Student: The target is a HAD-IA family hydrolase from Cyanobacteriota. Its sequence is: MSNLRLITHIIYDFDGLLLNTEPIHAQVNQTIAARYGKTFDATVRTKVMGRRAQDSAQVIIDVLSLPLTVEEYLAQKDAIIYDLYPAACPMPGAMELTRHFHQAQLPQAIASSSSRRPFQYKTLHYQDWLQLFDLIVLGDDPAIANGKPAPDIFLLAAERLGAVPAHCLVFEDSLAGLFAAKQAGMAVVAVPDPIMDKRLFQAADQVLNSLTEFNPQDWNLPL

The starting minibinder is: MIDYAEFLAQFDENSEIVLELLRQLHDAYRSVLESPGAGGVTPAVRADSESAVRAIEAYFERRS

Where does it sit?

Tutor: Across a largely hydrophobic patch formed by target Leu175, Phe179 and Leu200, and the neighbouring loops. Structures and outcomes here are all computed predictions, with nothing measured in a lab.

Student: Is complex formation favoured or disfavoured by giving the binder asparagine in place of Met1 and tyrosines in place of Gln10 and Phe11?

Tutor: Disfavoured, by prediction, so the start stays. Originally, Met1 grazes target Gln183, Gln10 hydrogen-bonds to target Gln202, and Phe11 rests against target Arg199 and Leu200. The mutant cannot be placed reliably, leaving the cause unclear.

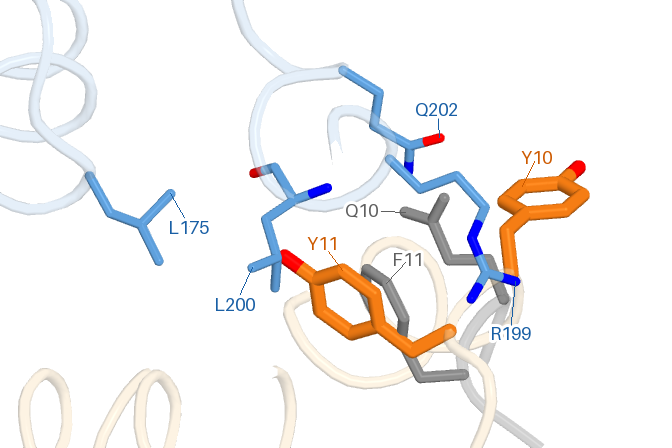
Tyrosines in place of Gln10 and Phe11, overlaid on the earlier pose near target Arg199, Leu200 and Gln202, with old side chains gray, new ones orange and target residues blue. Throughout, dashed lines are the polar contacts of just the one model drawn; some don't hold up in repeat predictions, and the text doesn't count them.

Student: Are glutamines in place of Phe11 and Val45, with leucine in place of Ser35, likely to hurt the interaction?

Tutor: Yes, they are predicted to hurt it, and are dropped. Val45, in helix 3, originally meets target Pro151, while Ser35 skims target Asn146. Making two hydrophobic contacts polar may be costly, but there is no dependable pose to check.

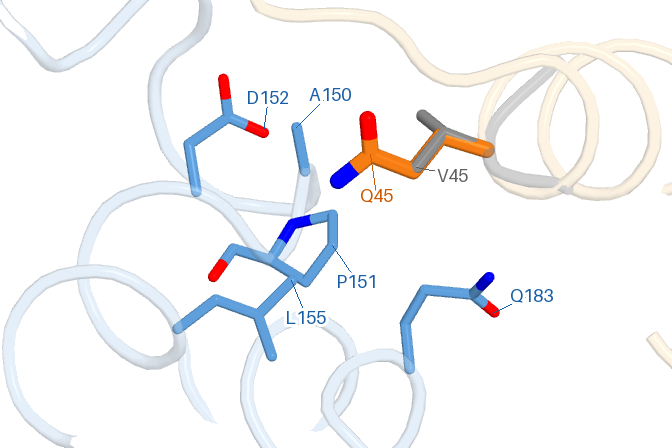
Glutamine in place of Val45, overlaid on the earlier pose near target Pro151 and Gln183.

Student: Is valine in place of Asp48 harmful or helpful?

Tutor: Roughly neutral in the prediction, so it is not kept. Either side chain lies against target Gln183, suggesting that this contact needs no charge.

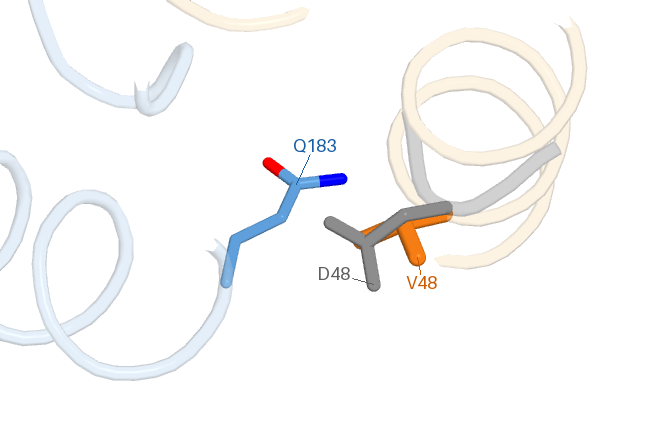
Valine in place of Asp48, beside target Gln183.

Student: Does tryptophan in place of Phe7 reduce the binder's hold?

Tutor: No, the predicted hold becomes far firmer, making this the best design so far. In helix 1, tryptophan keeps phenylalanine's packing against target Phe179 and Leu200 and adds a hydrogen bond to the latter's backbone. Its ring NH, which phenylalanine lacks, plausibly explains the gain.

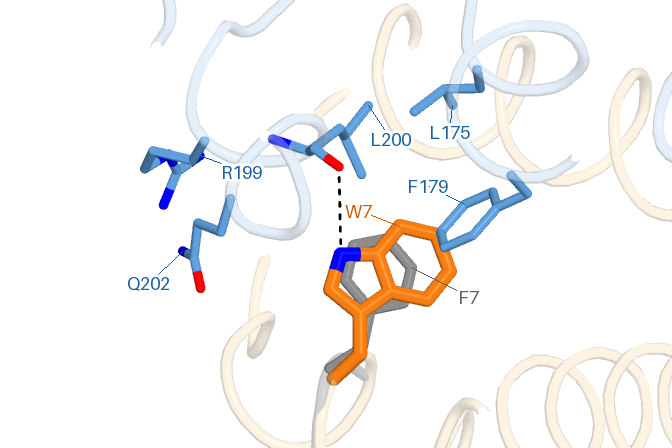
Tryptophan in place of Phe7, beside target Phe179 and Leu200.

Student: Claim: leucine in place of Phe11, phenylalanine in place of Ala28 and aspartate in place of Pro36 make a better binder. Agree or disagree?

Tutor: Disagree; predicted binding is far worse, and they are discarded. Beforehand, Ala28 in helix 2 sits against target Pro149, and Pro36 brushes target Ala145 and Asn146. A ring might crowd that proline, or Phe11's packing might be missed, but no reliable pose emerges.

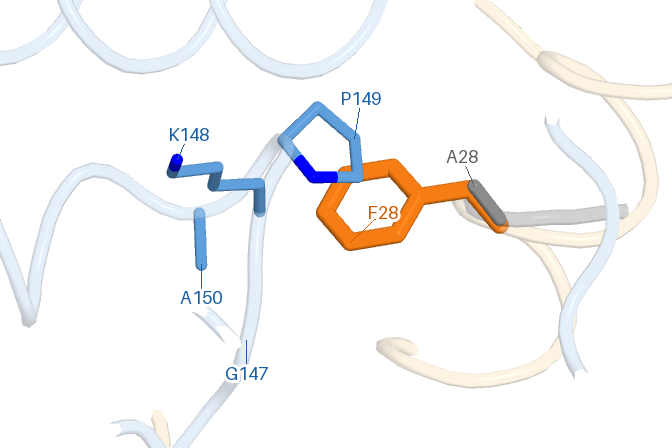
Phenylalanine in place of Ala28, overlaid on the earlier pose near target Pro149.

Student: Is complex formation favoured by aspartate in place of Glu13, glycine in place of Ser35 and leucine in place of Val41?

Tutor: Favoured, as modelled, and all three loop mutations carry forward. The shorter Asp13 keeps the salt bridge to target Arg199 without sitting close to the negative target Asp197. Leu41 packs against target Asn146, which valine only grazed, while position 35 has no steady contact either way. Less repulsion and fuller packing may outweigh a salt bridge and two backbone hydrogen bonds lost elsewhere, though no mutation is isolated.

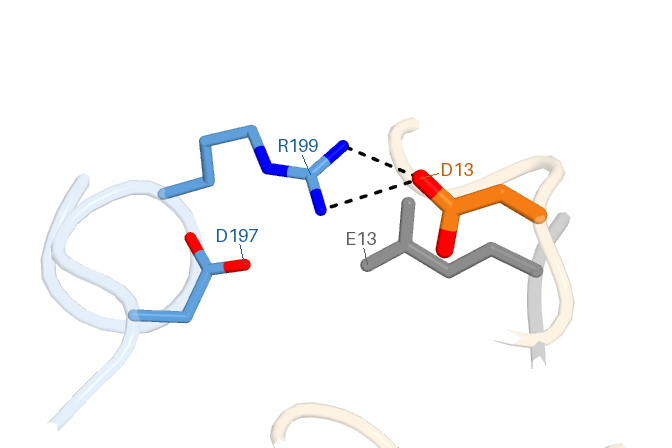
Aspartate in place of Glu13, near target Asp197 and Arg199.

Student: Are alanine in place of Ile2, methionine in place of Leu21 and lysine in place of Gly40 likely to hurt?

Tutor: No, they are expected to help, giving the best design so far. In helix 2, flexible Met21 keeps leucine's contacts with target Met196 and Leu200 and also reaches target Leu175 and Phe201. Lys40 gains contact with target Ala145, while Ala2 lets go of target Phe179. The credit belongs to the set.

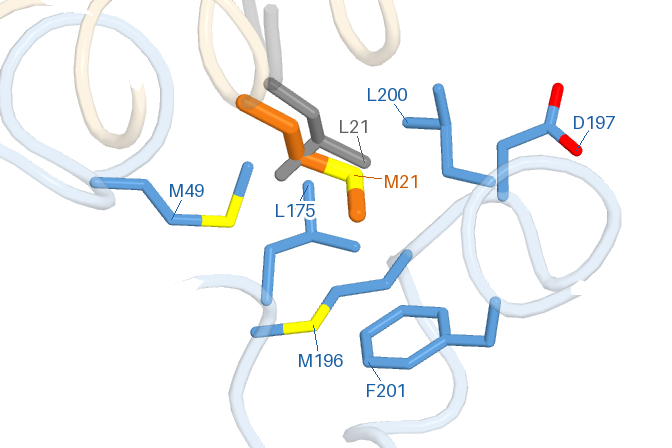
Methionine in place of Leu21, among target Leu175, Met196, Leu200 and Phe201.

Student: Is alanine in place of Ser31 harmful or helpful?

Tutor: Neither, by prediction, and serine stays. Its hydrogen bond to target Arg52 disappears, perhaps offset by a salt bridge from binder Glu16 to target Lys47.

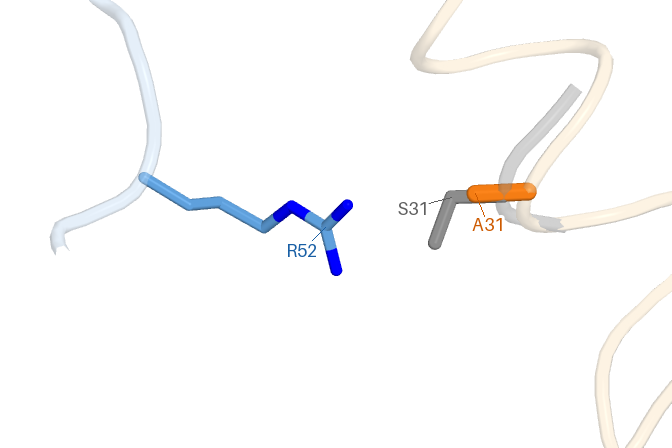
Alanine in place of Ser31, near target Arg52.

Student: Does methionine in place of Phe11, with serines in place of Glu20 and Asp48, reduce the hold?

Tutor: No, the modelled hold is about the same, and none is kept. Met11 retains target Leu200 but loses target Arg199, and Ser20 gives up the salt bridge to target Arg51. New hydrogen bonds may compensate, from Ser48 to target Gln183 and from binder Tyr4 to the backbone of target Leu200.

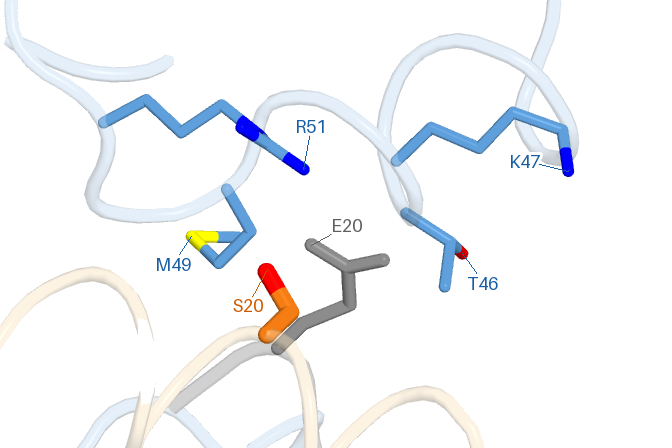
Serine in place of Glu20, near target Thr46, Lys47 and Arg51.

Student: Claim: tyrosine in place of Phe11, isoleucine in place of Val18 and arginine in place of Leu41 improve binding. Agree?

Tutor: Disagree; predicted binding is worse, so they are dropped. Tyr11 adds hydrogen bonds to target Arg199 and Gln202, and Ile18 keeps valine's partners. Arg41, however, hardly reaches target Asn146, and binder Gly37 loses its backbone hydrogen bond there. Loosening that loop may be the cost, though tyrosine could contribute too.

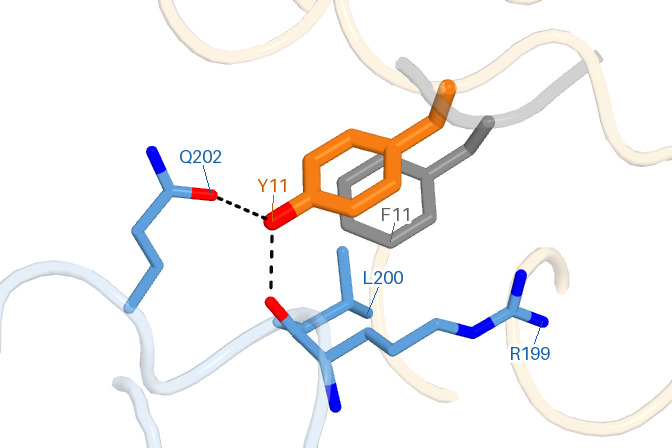
Tyrosine in place of Phe11, beside target Arg199, Leu200 and Gln202.

Student: Is complex formation favoured or disfavoured by leucine in place of Gln24?

Tutor: Neither, as computed, so glutamine remains. Leucine keeps contact with target Gly50 and adds target Arg51, while binder Glu20 shifts its salt bridge from that arginine to target Lys47. Gains and losses appear to balance.

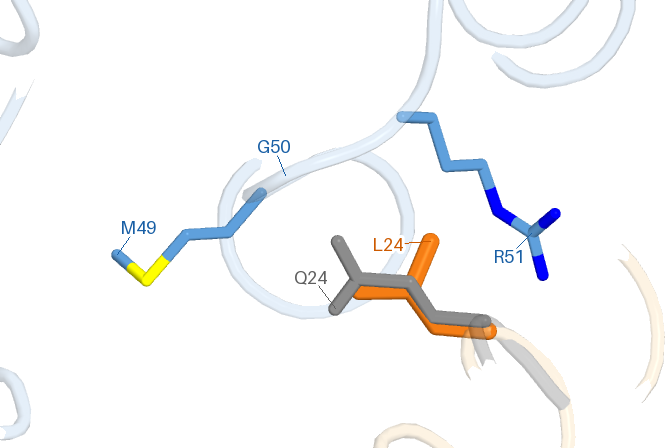
Leucine in place of Gln24, beside target Gly50 and Arg51.

Student: Is asparagine in place of Gly37 likely to hurt?

Tutor: No, the predicted interaction stays about the same, and glycine is retained. The backbone hydrogen bond to target Asn146 survives, and asparagine adds packing and a hydrogen bond at target Ala145. That bond may merely replace one with water.

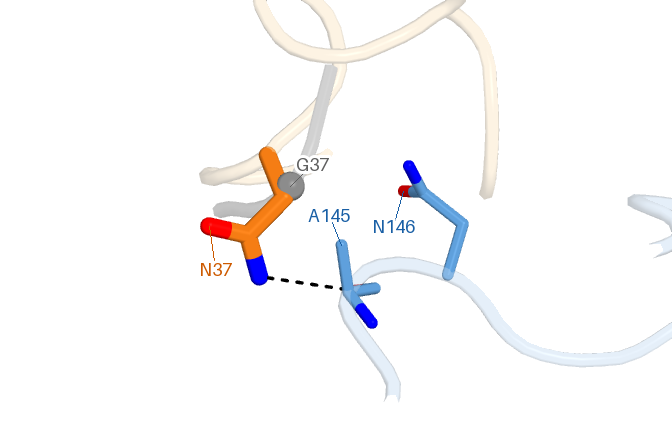
Asparagine in place of Gly37, beside target Ala145 and Asn146.

Student: Are isoleucine in place of Val18, asparagine in place of Asp48 and aspartate in place of Ser51 harmful or helpful?

Tutor: Roughly neutral in the model, so none carries forward. Ile18 still meets target Asp197 and Leu200, Asn48 still meets target Gln183, and binder position 51 has no lasting contact either way.

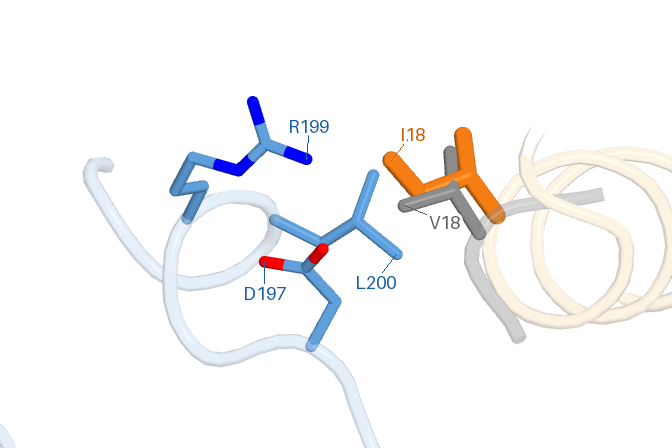
Isoleucine in place of Val18, beside target Asp197 and Leu200.

Student: Do alanine in place of Met21, glutamate in place of Val45 and asparagine in place of Asp48 reduce the hold?

Tutor: No, the predicted hold is essentially unaffected, and the mutant is set aside. Ala21 loses most of methionine's packing, and Glu45 brings its charge near the negative target Asp152. Asn48 gains a hydrogen bond to target Gln183, and binder Trp7 reaches target Leu175. The contacts don't fully explain the tie, which cautions against calling Met21 essential.

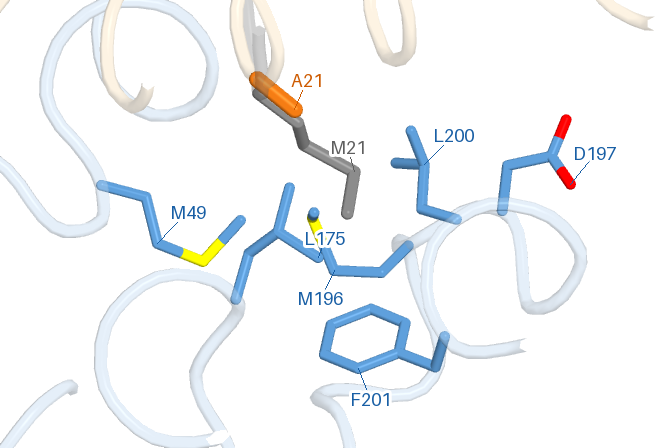
Alanine in place of Met21, near target Leu175, Met196 and Leu200.

Student: Claim: valine in place of Ala2, aspartate in place of Val18 and methionine in place of Val32 beat the best design so far. Agree?

Tutor: Disagree; predicted binding is about equal, and they are not kept. Val2 gains target Phe179 and Lys182, and Met32 adds target Pro149. Asp18 loses target Leu200 but makes a backbone hydrogen bond to target Asp197, while binder Asp13 loses its salt bridge. These exchanges seem to cancel.

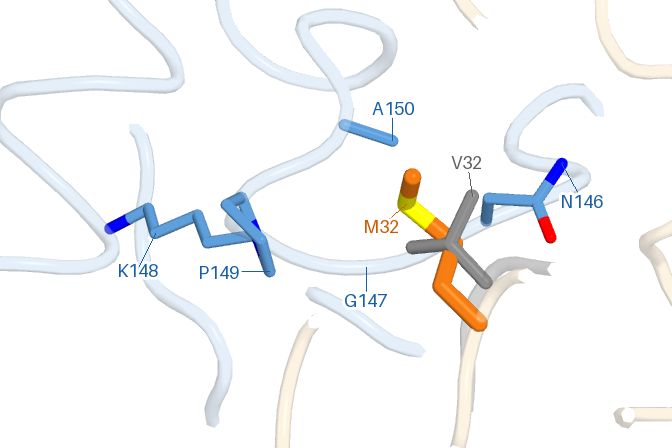
Methionine in place of Val32, beside target Asn146, Pro149 and Ala150.

Student: Which design is best overall?

Tutor: The one carrying Ala2, Trp7, Asp13, Met21, Gly35, Lys40 and Leu41, predicted to bind far better than the start: MADYAEWLAQFDDNSEIVLEMLRQLHDAYRSVLEGPGAGKLTPAVRADSESAVRAIEAYFERRS

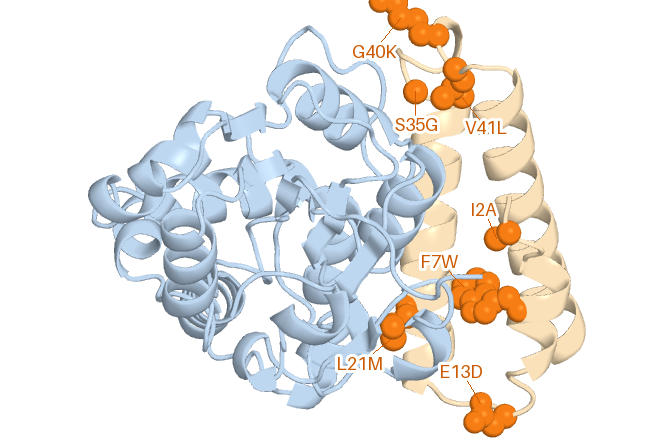
The final complex, with the target pale blue, the binder pale orange and side chains that differ from the start as orange spheres.

Student: What does this target want from a binder?

Tutor: The predictions most clearly favour tryptophan at binder position 7, covering target Phe179 and Leu200 while bonding to the target backbone. Hydrophobic binder residues at 11, 18, 21 and 25 fill out that patch, with some latitude at 18 and 21. On the evidence of combined mutations, they also favour a short acid at 13, paired with target Arg199 but clear of target Asp197, and leucine at 41 against target Asn146.

Binder positions 24, 31, 37 and 48 tolerate the changes tried, and extra hydrogen bonds alone promise little. Avoid tyrosine, glutamine or leucine at 11, a large ring at 28 and arginine at 41, remembering that each is predicted to fare worse only as part of a set.